# Designing a minibinder for a bS18-alanine N-acetyltransferase

The target is [ribosomal protein bS18]-alanine N-acetyltransferase from Cellvibrionales, possibly a single domain of it.

Target sequence: MGKFVPITSDQVADLSLDTFYDSDQPPSLDSLMRILAQPAGRAWAILGARGIQGIVWFSVVQDEAEIIDIRVSEAYRRQGVGESLLTQCFEKFRSSEIRTVFLEVSASNTAALALYEKLGFVTMGRRENYYKTAAGREDALTMRCDW

Starting binder: SLEDLVDDLIDDFEDYLEEEGIDPEDATYKEMYNYNSDYLFDEKDEYEDELGLYEGAPRAVIRVFLYEVYKIMKGEITFDELLDNLFR

Modelled complex:
């Protein structure tokens, strides 16, 4: 597994992330790049010899962070990269002034929910019909982790 | 317009603070967010283009946007600086 490093918006253009964002699954790379360009926007990645293995995008406002998207390279899936991204991200958050982390996740994504609950997230709310899909809309769970 | 939305959010929040007897100088970002965020979520289709909410992260966008609005209310930044921060 590669090194856990911060990524700037200038570096993203050089890192060939198009293959992570080939699908119609939101958020788009363009929207994530817009967020990263904002003063609050952040991205951290596990970077190996053959490029990015996984990336987490988030924003920071005062003592609060919002995790926006987590993507793992197809070649590195089911190898614990997603959990490693979150664990290392939390280690950085705990050593900073951040005290609360938020995320939103589809209520039907049971694998992600199990991972987040293992990491200490609790459900704080539900937004009905929040995510647009081809079949209609899905509910989102808003989750938080405090320390 | 986005500037009109920002002005309305500030004016409505300042009216709320006056009703509660809270000095605007003492108001926090968390109070601004708690007051305004549900409105923006409920009206997200109305502000979708102006705030980019359809681009996959409406909670993060609203959170960052309301922090910029809070900084305008506190006199820390101008509307033009808000535009520079959000739409670089």

Every structure and binding outcome here comes from computer prediction, with nothing measured.

## Helix 3 and its approach

Round 1 is Ala57Asp, in the binder loop before helix 3, where alanine only grazes target Ile35 and Ile68. Against the running best, still the starting binder, predicted binding is weaker. The aspartate lands near target Glu66 and Glu104, so charge repulsion is the likely cost.

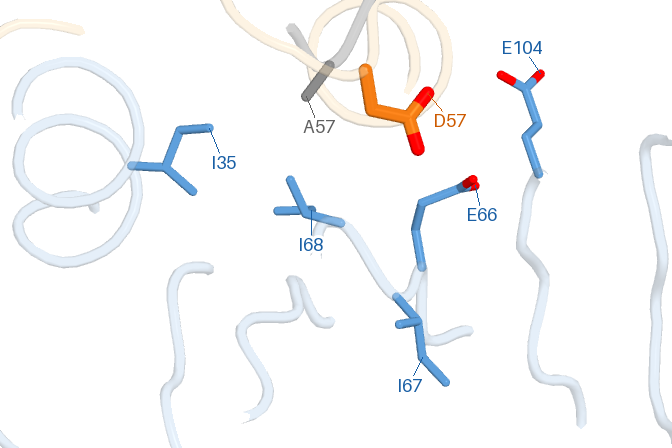
Ala57Asp near target Ile35, Glu66, Ile68 and Glu104, with the old side chain gray, the new one orange and target residues blue. These views use one predicted model apiece and draw its polar contacts as dashes; the discussion ignores those that don't recur across predictions.

Round 2, Ala60Gly, removes a helix 3 methyl group that rests on target Ile68. This variant is expected to lose affinity. Glycine only brushes target Ser59 and Glu66, probably giving up a snug contact while loosening the helix.

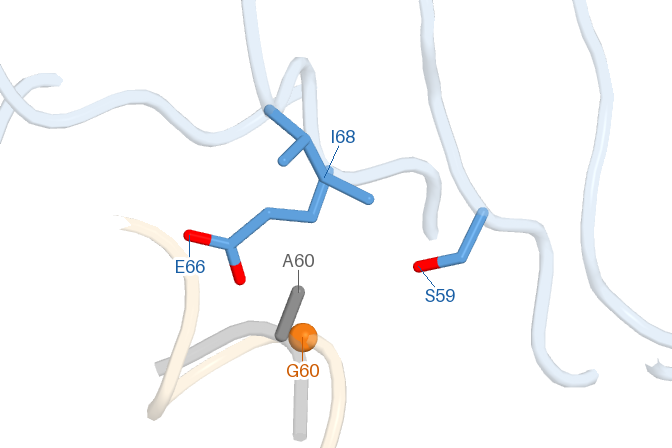
Ala60Gly with target Ser59, Glu66 and Ile68.

Round 3, Pro58Glu, replaces a helix 3 proline lying against target Tyr130. In the computational screen, it is predicted to strengthen binding and becomes the running best. Glu58 hydrogen-bonds to Tyr130, and binder Val61 now meets target Ile35; either could help.

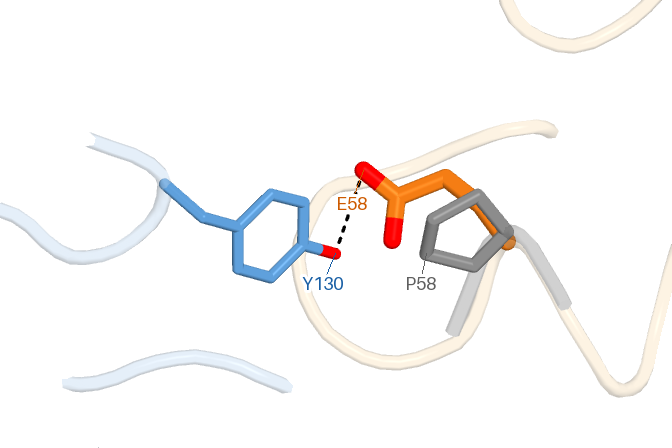
Pro58Glu beside target Tyr130.

Round 4 pairs Glu58Asp with Arg59Lys, altering that hydrogen-bond partner and a binder arginine salt-bridged to target Glu66 and Glu104. Introduce both and you get a steep decline in predicted binding. Aspartate hardly reaches Tyr130, and lysine keeps only the Glu104 bridge. Shorter reach may explain it, though the two effects can't be separated.

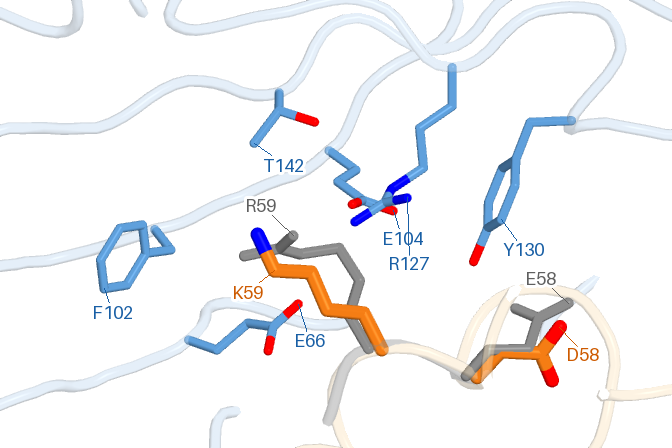
Glu58Asp and Arg59Lys with target Glu66, Glu104, Arg127 and Tyr130.

Round 5 combines Arg63Tyr and Val64Pro in helix 3. The arginine bridges to target Glu64 and Glu66 and touches target Val61 and Phe102, while the valine contacts target Ala40. With these mutations, the modelled binder grips far worse. No reliable pose emerges, so there are no new contacts to interpret. Lost salt bridges and a helix-breaking proline are both plausible causes.

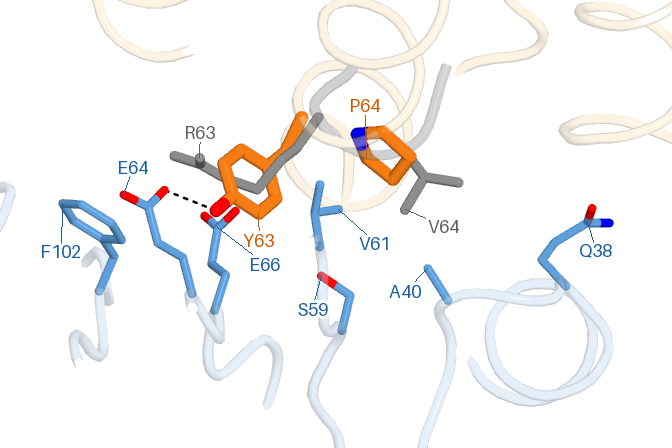
Arg63Tyr and Val64Pro with target Ala40, Glu64, Glu66 and Phe102.

Round 6 evaluates Val61Thr, where the binder's valine leans on target Ile35. The computed call is neutral, so valine stays. Threonine makes only glancing contact, suggesting this hydrophobic touch contributes little.

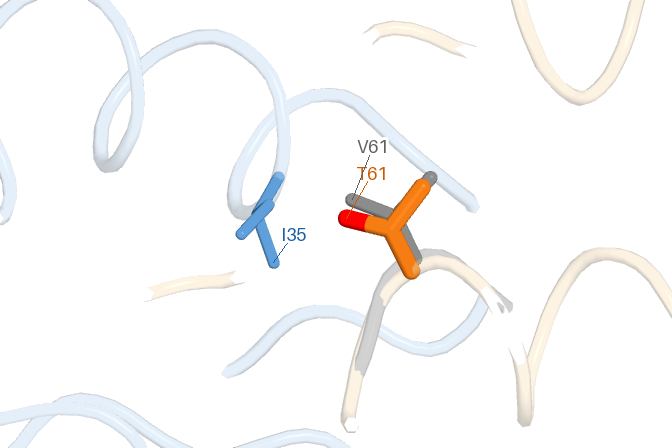
Val61Thr next to target Ile35.

Round 7 tries Arg63Trp alone, again replacing the partner of target Glu64 and Glu66. Compared with the running best, predicted binding is much weaker. Tryptophan spreads over target Ser59 to Val61 and Glu64 to Glu66 but forms no salt bridges, and binder Tyr29 loses target Gln62. Aromatic bulk seems a poor substitute for positive charge here, which also fits round 5.

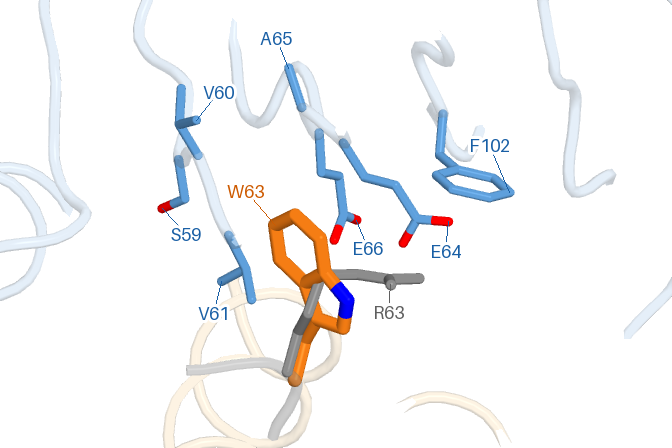
Arg63Trp with target Ser59, Val61, Glu64, Glu66 and Phe102.

## The loop at binder positions 54 to 57

Round 8, Tyr54Gln, removes a ring that sits against target Arg34. The variant is expected to match the running best's affinity and isn't kept. Glutamine touches target Ser31 instead, apparently trading one modest contact for another.

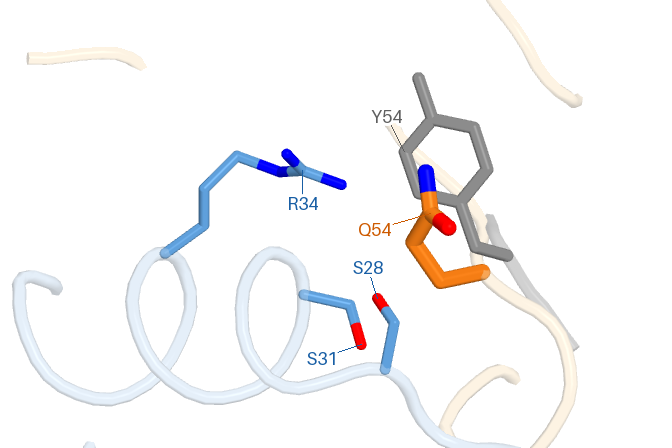
Tyr54Gln near target Ser28, Ser31 and Arg34.

Round 9 is Glu55Gln, at a glutamate touching target Pro26. The screen predicts stronger binding, and the mutation is carried forward. Gln55 keeps Pro26, adds target Tyr131 and Lys132, and hydrogen-bonds to the Lys132 backbone. The likely reason is that its amide can donate a hydrogen bond, which a carboxylate cannot.

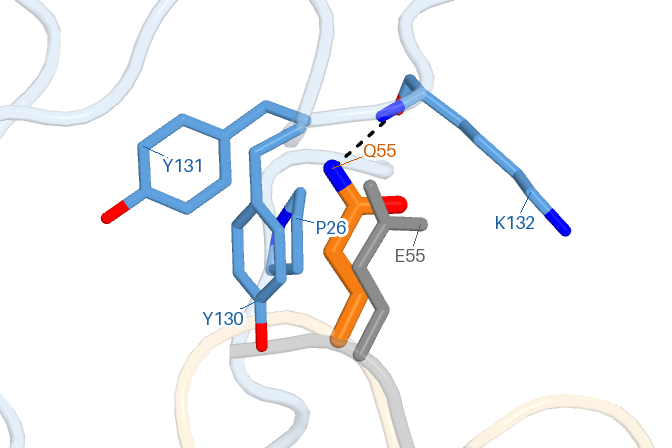
Glu55Gln with target Pro26, Tyr131 and Lys132.

Round 10 brings Tyr54Glu and Ala57Gln together. The tyrosine currently touches target Ser31 and hydrogen-bonds to target Arg34, while the alanine still skims target Ile35 and Ile68. The result is an improvement in predicted binding, and both join the running best.

Glu54 hydrogen-bonds to the side chain and backbone of target Ser28. Gln57 lies against target Pro27 and Ile35 and hydrogen-bonds to Ser31, while binder Gly56 gains a backbone hydrogen bond to target Tyr130. The loop looks better anchored, but neither mutation can claim the credit alone.

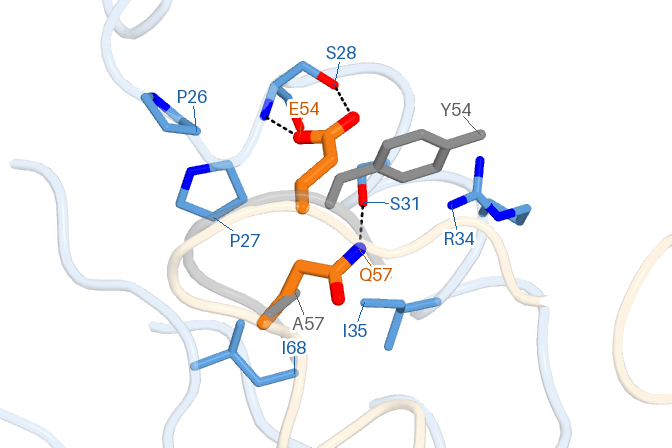
Tyr54Glu and Ala57Gln with target Pro27, Ser28, Ser31, Arg34 and Ile35.

## Helix 2 and neighboring contacts

Round 11, Lys44Ile, changes a helix 2 lysine at the fringe of target Tyr130. With it, the binder is predicted to grip worse. Isoleucine finds no lasting partner, binder Gln57 loses target Pro27, and binder Val61 loses target Ile35. The cost may be indirect, since the lysine's own contact is so slight.

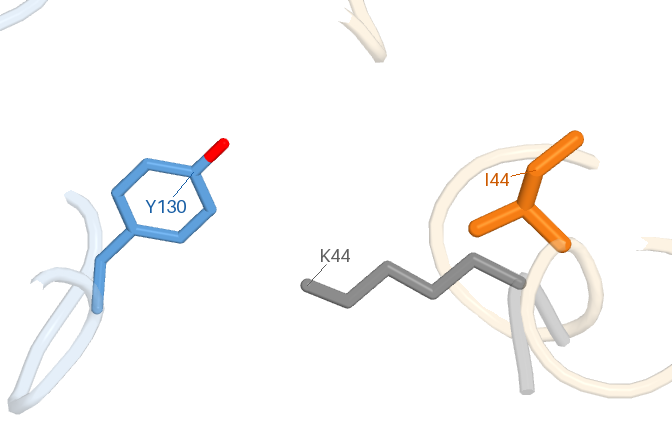
Lys44Ile and target Tyr130.

Round 12 evaluates Phe41Leu, at a helix 2 ring contacting target Arg127 and Tyr130. The predicted effect is neutral, and phenylalanine stays. Leucine keeps only Arg127, and several other Tyr130 contacts disappear, including the hydrogen bond from binder Glu58. New salt bridges from binder Asp38 and Asp42 to Arg127 may compensate.

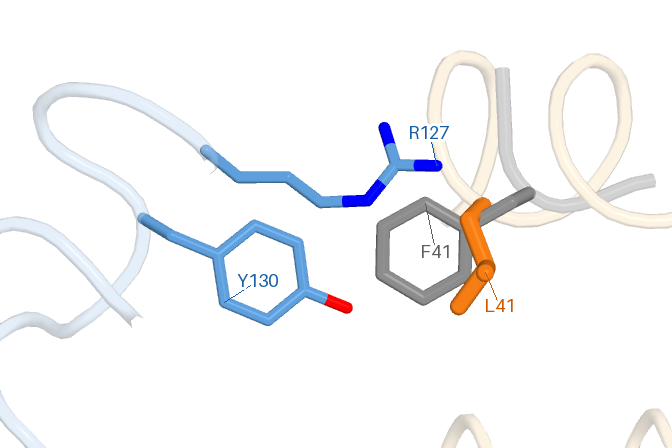
Phe41Leu with target Arg127 and Tyr130.

Round 13 couples Tyr29Val in helix 2 with Arg59Lys. The tyrosine covers target Val61 and Gln62. The arginine bridges to target Glu66 and Glu104 and touches target Thr142, but sits near the like-charged target Arg127. Against the running best, predicted binding is far weaker.

Valine retains only Gln62, lysine loses both bridges while staying near Arg127, and binder Lys30 loses its bridge to target Asp63. Lys59 has now appeared in two sharply weaker pairs, which is suggestive without isolating it.

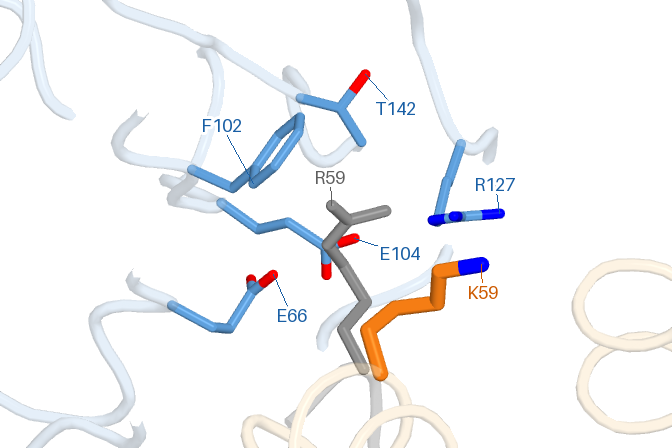
Arg59Lys with target Glu66, Glu104, Arg127 and Thr142.

## Where the loop meets helix 3

Round 14, Gln57Arg, replaces the glutamine that touches target Pro27 and Ile35 and hydrogen-bonds to target Ser31. This variant is expected to lose a great deal of affinity. Arginine still reaches Ser31 and Ile35, but it brings positive charge near target Arg34, and binder Gln55 and Gly56 lose target Tyr130. Together with round 1, this suggests that either charge meets repulsion at position 57.

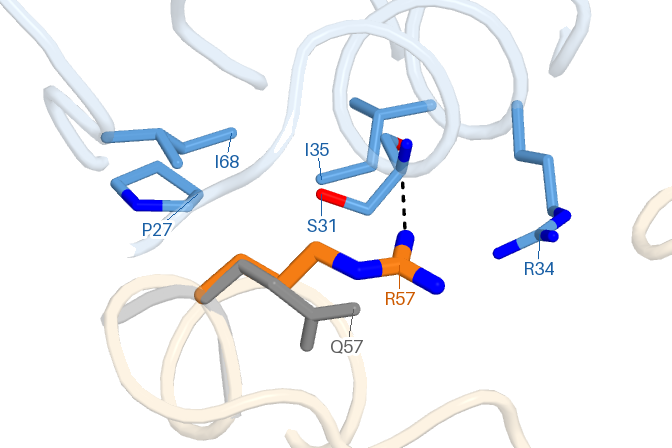
Gln57Arg with target Pro27, Ser31, Arg34 and Ile35.

Round 15 is Arg59Tyr, removing the binder arginine that bridges to target Glu66 and Glu104 beside target Arg127. The screen predicts stronger binding, making this the running best.

Tyrosine contacts target Glu66, Glu104, Arg127, Tyr130 and Thr142, and hydrogen-bonds to Arg127. Binder Asp38 also gains a bridge to Arg127, although the binder loop loses its Tyr130 contacts. A neutral ring probably fills this mixed-charge site without the repulsion that arginine and lysine bring, outweighing the lost bridges.

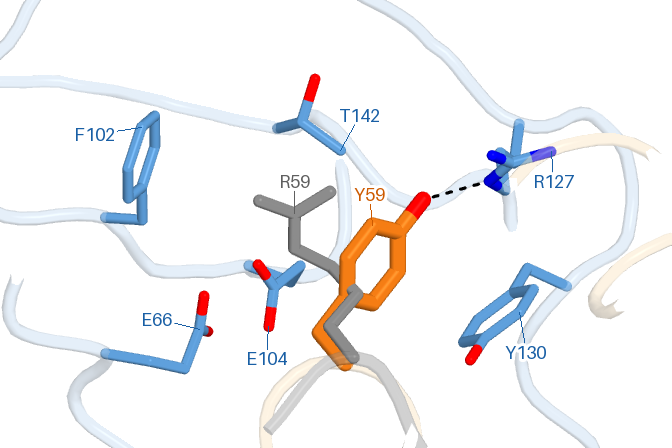
Arg59Tyr among target Glu66, Glu104, Arg127, Tyr130 and Thr142.

Round 16, Ala60Ile, enlarges the binder side chain nestled against target Glu66 and Ile68. What you get is a large decline in predicted binding. Isoleucine holds no consistent target contact, and binder Glu54 loses target Ser28 and Ser31. The branched side chain probably doesn't fit and displaces the binder.

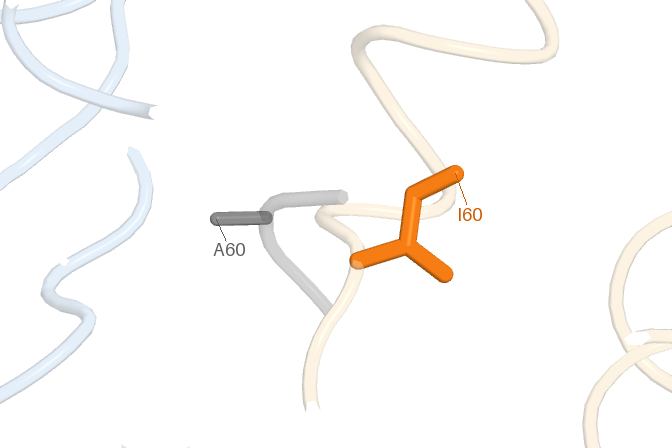
Ala60Ile, with the old binder laid onto the new pose and no target residue close enough to draw.

Round 17 pairs Glu54Pro with Ala60Ser. The glutamate hydrogen-bonds to target Ser28, touches target Ser31 and now bridges to target Arg34; the alanine sits against target Glu66 and Ile68. With both mutations, the binder is predicted to grip far worse.

Serine keeps Ile68 and hydrogen-bonds to Glu66, but proline scarcely meets Ser31, and the loop loses its Lys132 hydrogen bond and Ile35 contact on the target. A disrupted loop is a reasonable guess, though serine may share the blame.

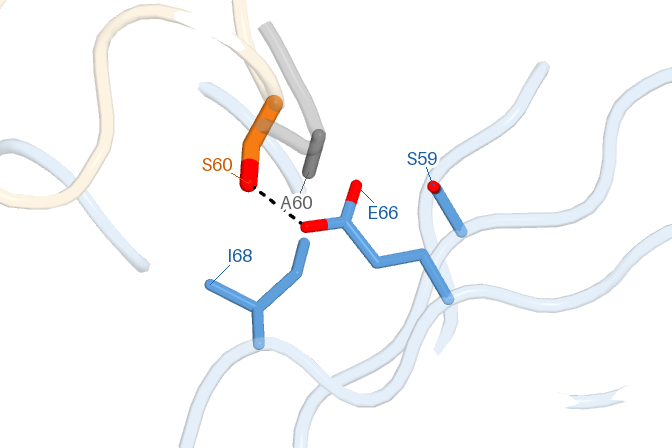
Ala60Ser with target Ser59, Glu66 and Ile68.

## What the target wants

The overall best is the round 15 design, carrying Tyr54Glu, Glu55Gln, Ala57Gln, Pro58Glu and Arg59Tyr. It has a confidently modelled interface and is predicted to bind far better than the starting binder.

Final binder: SLEDLVDDLIDDFEDYLEEEGIDPEDATYKEMYNYNSDYLFDEKDEYEDELGLEQGQEYAVIRVFLYEVYKIMKGEITFDELLDNLFR

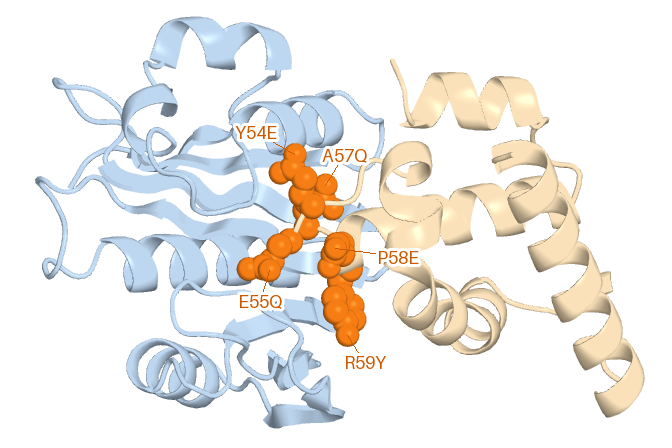
The final complex, with the target pale blue, the binder pale orange and side chains that differ from the start as orange spheres.

In binder helix 3, the predictions favor glutamate at 58 for target Tyr130, tyrosine at 59 beside target Arg127, a small alanine at 60 against target Ile68, and arginine at 63 for target Glu66. In the loop, they favor hydrogen-bonding side chains: glutamine at 55 for the target Lys132 backbone, plus Glu54 and Gln57, which were introduced together, for the stretch from target Pro27 to Ile35.

Binder Tyr29, Lys30 and Tyr67 cover the target's Val61 to Glu64 turn, though none was tested alone. Lys44 is preferred over isoleucine, while position 41 tolerates leucine and position 61 threonine.

The predictions argue against charge at 57, glycine or bulk at 60, and aromatics at 63. Lysine at 59 and proline at 54 or 64 also look risky, although each was tried only alongside another mutation.